User: The target is an SCP2 domain-containing protein from Solirubrobacterales.

Target sequence: MEEESTLTEMPAGEQTTTMSPIDPQRMAELTADFFNSGATDQRIGERLALAQTTVHIHYSETAGVTLDLTKAPIHAEPDIVGQAEIQLYGTPELFIEMVQRKKQMAMAITRGELAYEGPVRKFLRIVPIMRSLDFSTWDELFQGNGNGSGPTA

Starting minibinder: SNLTPREAYRVITRAAEEVIEDFRKRGGITEAEARAFRAVAEAAYKRFLRQHALGEEEYLGRWRRRRQ

Here is the predicted structure of the unmutated complex.
Amino acid sequence: MEEESTLTEMPAGEQTTTMSPIDPQRMAELTADFFNSGATDQRIGERLALAQTTVHIHYSETAGVTLDLTKAPIHAEPDIVGQAEIQLYGTPELFIEMVQRKKQMAMAITRGELAYEGPVRKFLRIVPIMRSLDFSTWDELFQGNGNGSGPTA
Amino acid sequence: SNLTPREAYRVITRAAEEVIEDFRKRGGITEAEARAFRAVAEAAYKRFLRQHALGEEEYLGRWRRRRQ
């Protein structure tokens, strides 16, 4: 945040902001790839299917992911397609912060940063799944966007 | 939807315990994970009650518009 204070007459092309928005469509693609890669591990895929529901995750007005967690192997699409019993709403930055444990899901819900639509019983089945997944491969992808620019700067 | 807040809390906490039990039997869950899960369930319930008092339209505001 402090780097933006001057807006400076910096040379063109060298403007840096630590809070650059993450592209929602790229986030959708990474999310779908991540969940589909979990399906290739039978143990992880069976755990994901314990959700017994379908999910849309909306990263923007137009970008999101469709998850079919009704049976193993599970399936993910990097688009909002068809119907889903649960709709989740939040920015890519929010989900990255939650994955990196920089923000607790309970707090995001309380503050209205994460919204959901659908039966609360089905929403609750998604929560343990999200906590059981290893997102460490995302840490390298998002170190400049989600980890180093927010609460410590 | 027609439940009192007290009844809704009981329904949600029972549903949360059923989910935990399912995961214990099929995929495993640690006690630390179960505690974190219960915290999320409580937060979701409390947030839902406040939004119910304000109206569901207000809660989903800008996100609802993309679905019209």

Every structure and effect discussed here is a computed prediction, not a measurement. Would a mutant with Glu33Lys and Ala41Leu bind more weakly than the starting binder, or more strongly?

Reply: More weakly, the prediction says. Both swaps are in helix 2, one reversing a charge and the other adding bulk. Neither binder can be placed reliably on the target, so contacts cannot explain the drop. The start remains the parent sequence, the best so far.

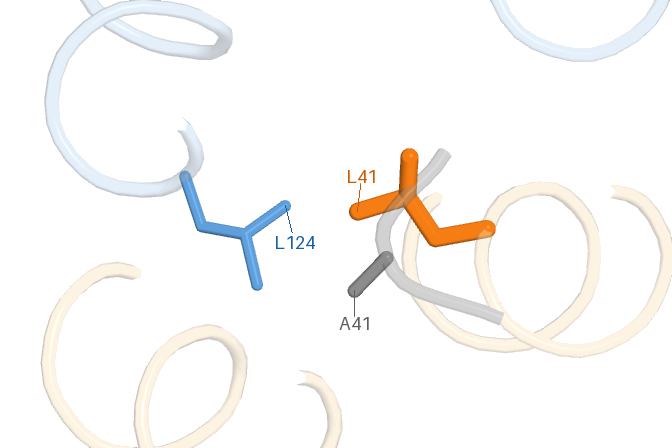
Ala41Leu near target Leu124, with the old side chain gray, the new one orange and the target's residues blue. The close-ups each come from a single predicted structure, whose polar contacts are dashed; the discussion ignores those that don't recur across predictions.

User: Following Ala15Glu and Val19Asp, how does the binder compare?

Reply: It is predicted to bind worse, so both swaps are dropped. Two nonpolar side chains in helix 1 become acidic, which may spoil a packing surface, though again there is no dependable pose to check.

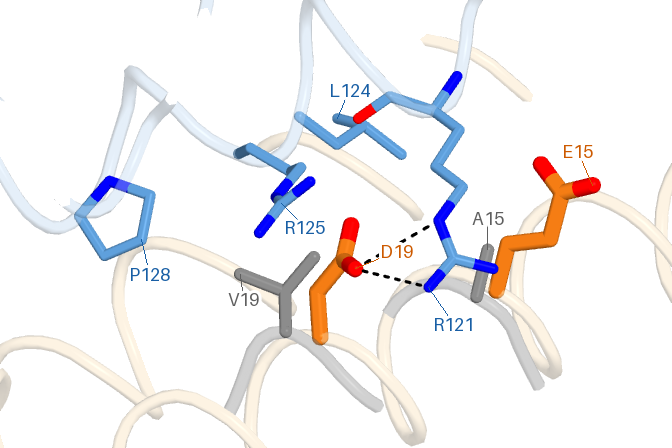
Ala15Glu and Val19Asp with target Arg121, Leu124, Arg125 and Pro128.

User: Does a mutant with Arg64Lys and Arg66Leu outperform the parent sequence?

Reply: No, its predicted binding is on par, and the parent stays. Helix 3 keeps one of these positive charges and trades the other for a hydrophobic group, but the binder's placement remains uncertain.

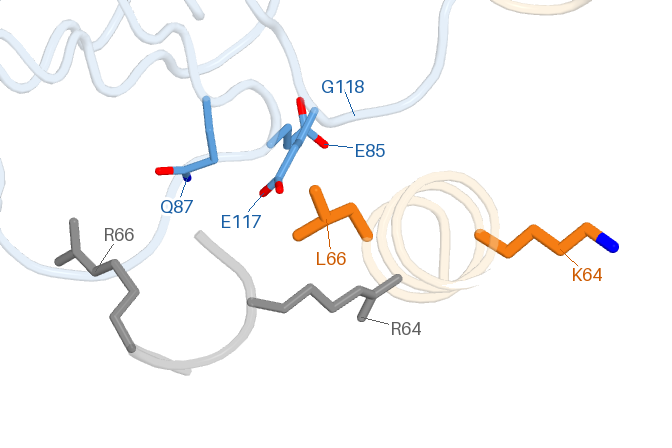
Arg64Lys and Arg66Leu, with the old binder overlaid on the new pose near target Glu85, Gln87 and Glu117.

User: Any binding benefit from Arg67Met?

Reply: No benefit and no harm are predicted, so it is not kept. The methionine, at the end of helix 3, only grazes target Tyr59 and Ser60, perhaps too lightly to matter.

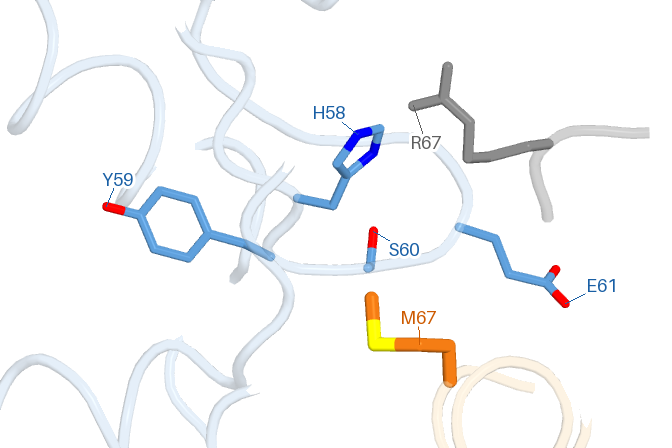
Arg67Met, with the old binder overlaid on the new pose near target His58, Tyr59, Ser60 and Glu61.

User: What do Arg47Gln and Arg67Leu do to the interaction?

Reply: They tighten it greatly in the prediction, and this mutant becomes the parent sequence. Where the start has no settled pose, Gln47 in helix 2 now lies against target Ala115 and Tyr116 and hydrogen-bonds to the latter's backbone. Binder Leu67 rests on target His58, Ser60, Tyr89 and Gly90. An amide suits exposed backbone and leucine suits an aromatic neighbor, but the credit cannot be divided between them.

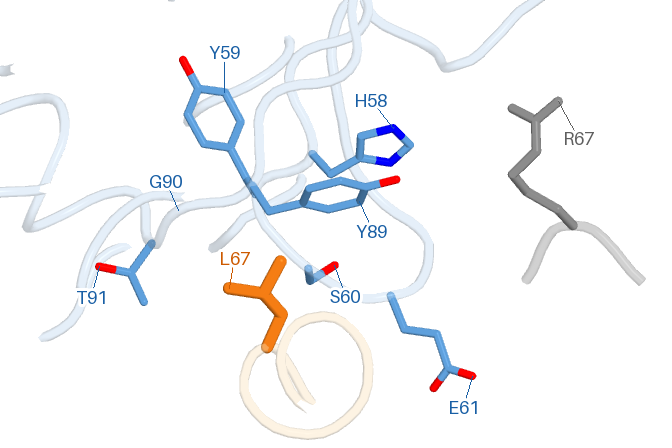
Arg67Leu, with the old binder overlaid on the new pose near target His58, Ser60, Tyr89 and Gly90.

User: Would Trp63Tyr with Leu67Ser make binding weaker or stronger?

Reply: Probably neither; the predictions are roughly equal, and the parent stands. In helix 3, Trp63 covers target Tyr89 and the stretch from Gly112 to Ala115. Tyrosine covers less but adds a hydrogen bond to the backbone of target Gly112. Binder Ser67 gives up the leucine's packing and just brushes target Glu61. Gains and losses may cancel.

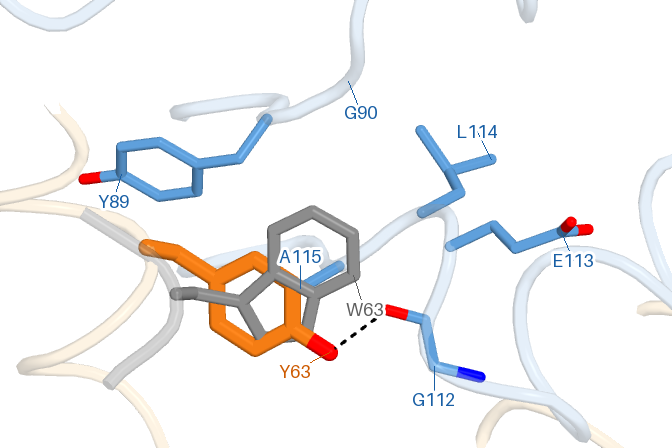
Trp63Tyr with target Tyr89, Gly112, Glu113, Leu114 and Ala115.

User: How does the binder compare after Ala43Tyr and Gln51Tyr?

Reply: Its predicted binding is far worse, so neither swap stays. In the parent's helix 2, Ala43 fits against target Ala106 and Ile109, while binder Gln51 hardly reaches target Tyr116. With two tyrosines, no reliable pose remains. Crowding at position 43 is plausible, though that swap is not isolated.

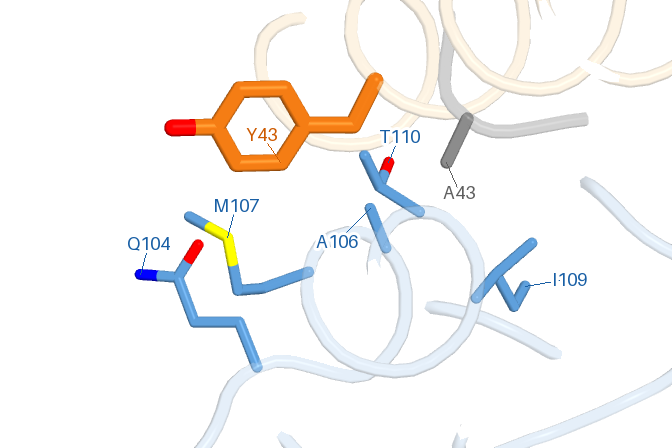
Ala43Tyr with target Ala106, Ile109 and Thr110.

User: Is it fair to say Lys46Val outperforms the parent sequence?

Reply: No, the two are computed to be on par, and the lysine stays. Either side chain at this helix 2 position leans on target Thr110, suggesting that the contact needs no positive charge.

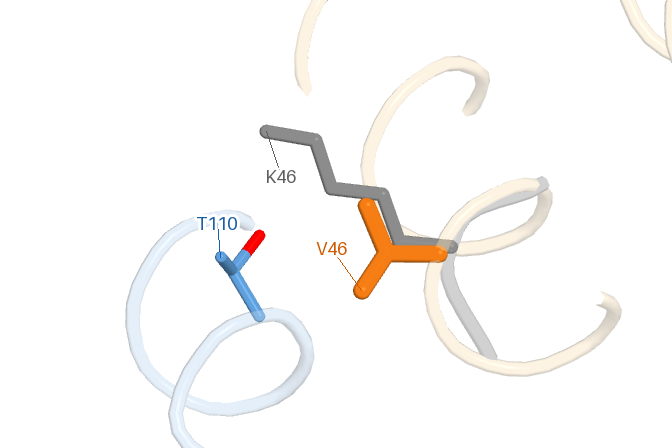
Lys46Val beside target Thr110.

User: Any benefit from Ala39Trp with Arg50Gln?

Reply: None; this helix 2 pair is a predicted liability and is dropped. Binder Arg50 hydrogen-bonds to the backbone of target Ile109 and Thr110, whereas the shorter glutamine only skims that threonine. Tryptophan, like the alanine it replaces, scarcely meets target Ala106. The lost hydrogen bonds may be responsible, although contacts also shift elsewhere.

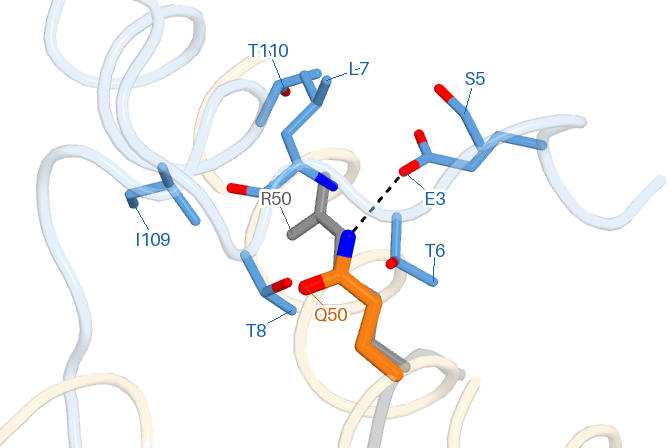
Arg50Gln with target residues including Ile109 and Thr110.

User: Say what Asp22Gln and Gln47Tyr do to the interaction.

Reply: They are predicted to loosen it greatly, so the parent is unchanged. Asp22 in helix 1 forms a salt bridge with target Arg125, and binder Gln47 bonds to the backbone of target Tyr116. The mutant removes both the charge and that amide, and its placement becomes uncertain. Either loss could be to blame.

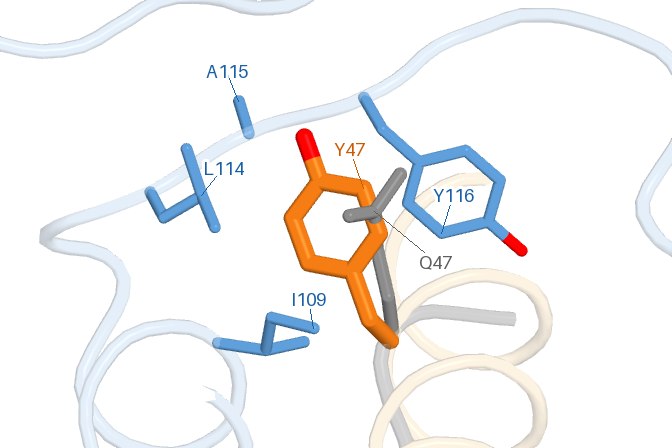
Gln47Tyr with target Ile109, Leu114, Ala115 and Tyr116.

User: Would the Phe37Tyr mutant bind more weakly or more strongly?

Reply: More weakly, by the prediction, so it is set aside. Phe37 in helix 2 sits on a hydrophobic patch of target Leu124, Val127 and Pro128. Tyrosine keeps those contacts and even hydrogen-bonds to that leucine's backbone, but binder Gly27 and Gly28 lose their backbone bonds to target Arg47. Accommodating the hydroxyl may displace the nearby turn.

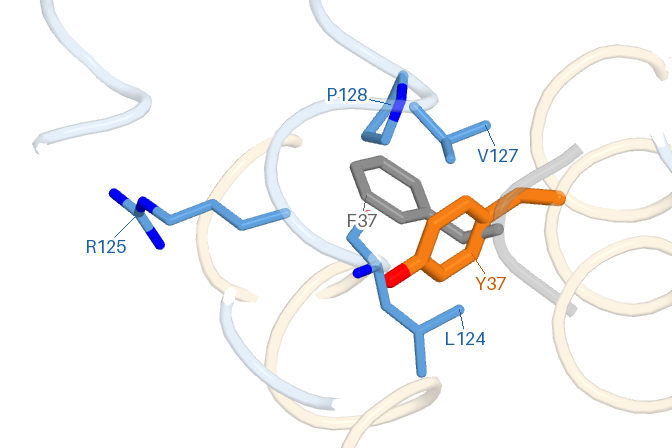
Phe37Tyr with target Leu124, Val127 and Pro128.

User: Following Val40Ser and Leu67Gln, how does the binder compare?

Reply: It is expected to bind far worse and is not carried forward. Val40 in helix 2 nestles among target Met105, Ala106, Phe123, Leu124 and Val127, while binder Leu67 lies by target Tyr89. With both made polar, no trustworthy pose remains. Serine seems poorly suited to that greasy pocket, but the glutamine may also contribute.

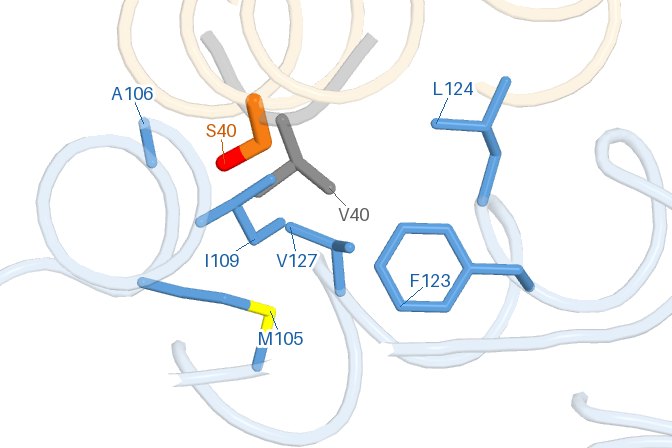
Val40Ser with target Met105, Ala106, Phe123, Leu124 and Val127.

User: Does Leu67His alone outperform the parent sequence?

Reply: No, it underperforms by a large predicted margin, so leucine stays. Histidine leaves the leucine's site on target His58, Ser60, Tyr89 and Gly90 for target Thr91. Farther off, binder Phe23 loses target Leu50 and Arg125. Since serine is tolerated here alongside Trp63Tyr, lost packing is an incomplete explanation; the rigid, polar ring may itself fit badly.

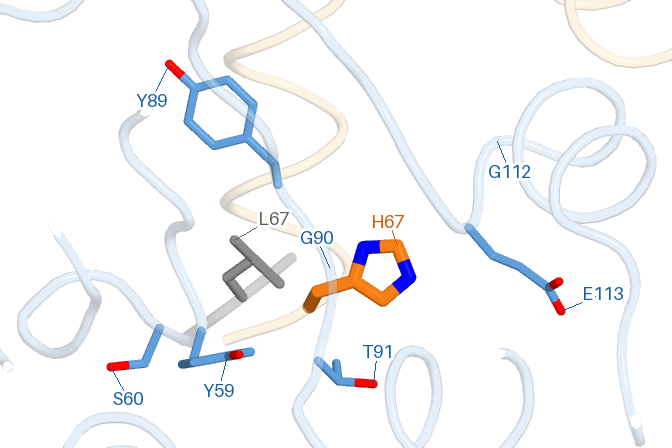
Leu67His with target Ser60, Tyr89, Gly90 and Thr91.

User: Any binding benefit from Phe37Val?

Reply: Yes, a predicted benefit, and this mutant becomes the parent sequence. Valine keeps target Val127 and Pro128 but no longer reaches Leu124. Meanwhile, binder Phe23 gains target Arg47 and Ile129, and binder Ile29 meets target Pro128. A smaller nonpolar residue may let its neighbors settle closer, which also fits the poorer result with tyrosine.

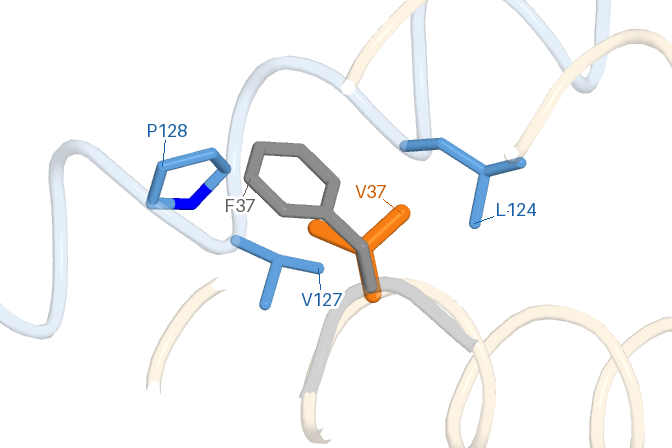
Phe37Val with target Leu124, Val127 and Pro128.

User: What do Leu60Tyr and Trp63Val do to the interaction?

Reply: They tighten the modelled interaction, and both helix 3 swaps join the parent sequence. Binder Leu60 touches only target Glu117; tyrosine keeps that contact, reaches target Tyr89 and hydrogen-bonds to the backbone of target Tyr116. Binder Val63 retains target Tyr89 and Ala115 but releases the Gly112 to Leu114 loop. The smaller residue may make room for the larger, though neither swap appears alone.

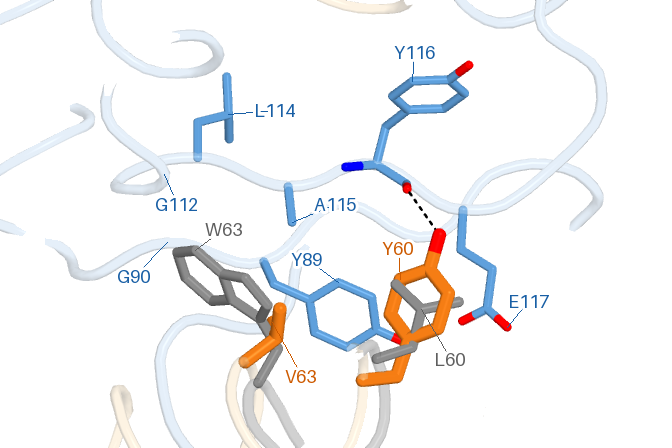
Leu60Tyr and Trp63Val with target Tyr89, Ala115, Tyr116 and Glu117.

User: Would Ala43Leu with Gln47Thr bind more weakly than that parent, or more strongly?

Reply: Far more weakly, according to the prediction, so neither is kept. Binder Leu43 meets target Ala106 and Ile109, just as alanine does. Binder Thr47 makes no lasting contact, giving up the glutamine's hold on target Ala115 and Tyr116, and binder Glu18 loses its salt bridge to target Arg121. Threonine may be too short, leucine may wedge the helix away, or both.

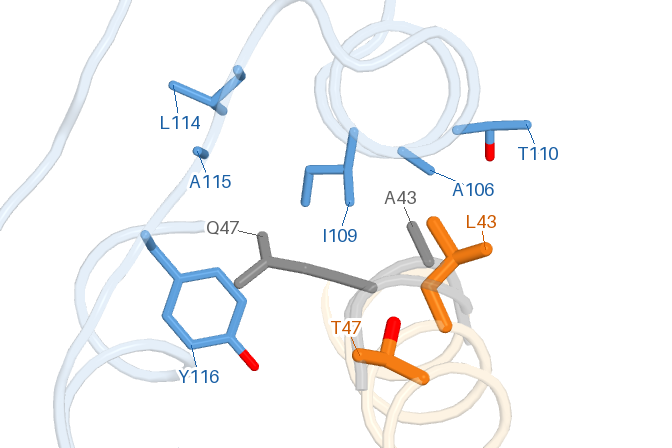
Ala43Leu and Gln47Thr with target Ala106, Ile109, Ala115 and Tyr116.

User: Which design ranks best overall, and what does this target want from a binder?

Reply: The best carries Phe37Val, Arg47Gln, Leu60Tyr, Trp63Val and Arg67Leu, and is predicted to bind far better than the start.

Final sequence: SNLTPREAYRVITRAAEEVIEDFRKRGGITEAEARAVRAVAEAAYKQFLRQHALGEEEYYGRVRRRLQ

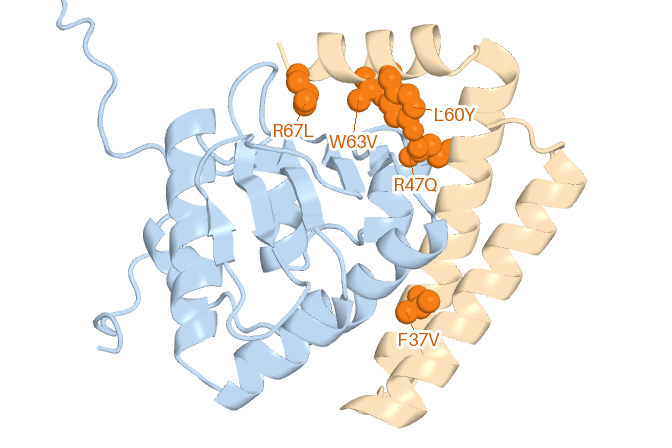
The whole final complex, with the target pale blue, the binder pale orange and side chains that differ from the start as orange spheres.

The predictions favor compact nonpolar residues along binder helix 2, where Val37, Val40, Ala41 and Ala43 meet the target's hydrophobic helical surface. Further along, they favor polar side chains long enough to reach target backbone: Gln47 to target Tyr116, and Arg50 to target Ile109 and Thr110. Binder position 46 accepts lysine or valine.

On helix 3, the favored combination is Tyr60, Val63 and Leu67, gathered around target Tyr89. Helix 1 packs through Ala15, Val19 and Phe23. Binder Glu18, Asp22 and Glu33 pair with target Arg121, Arg125 and Arg47, respectively, yet acids at binder positions 15 and 19 are jointly disfavored despite the nearby arginines.

The clearest things to avoid are tyrosine at binder position 37 and histidine at 67, each seen alone. Less certainly, because the evidence comes from paired swaps, the predictions disfavor bulk at 43, a polar residue at 40, and giving up the salt bridges at 22 and 33 or the backbone hydrogen bonds from 47 and 50.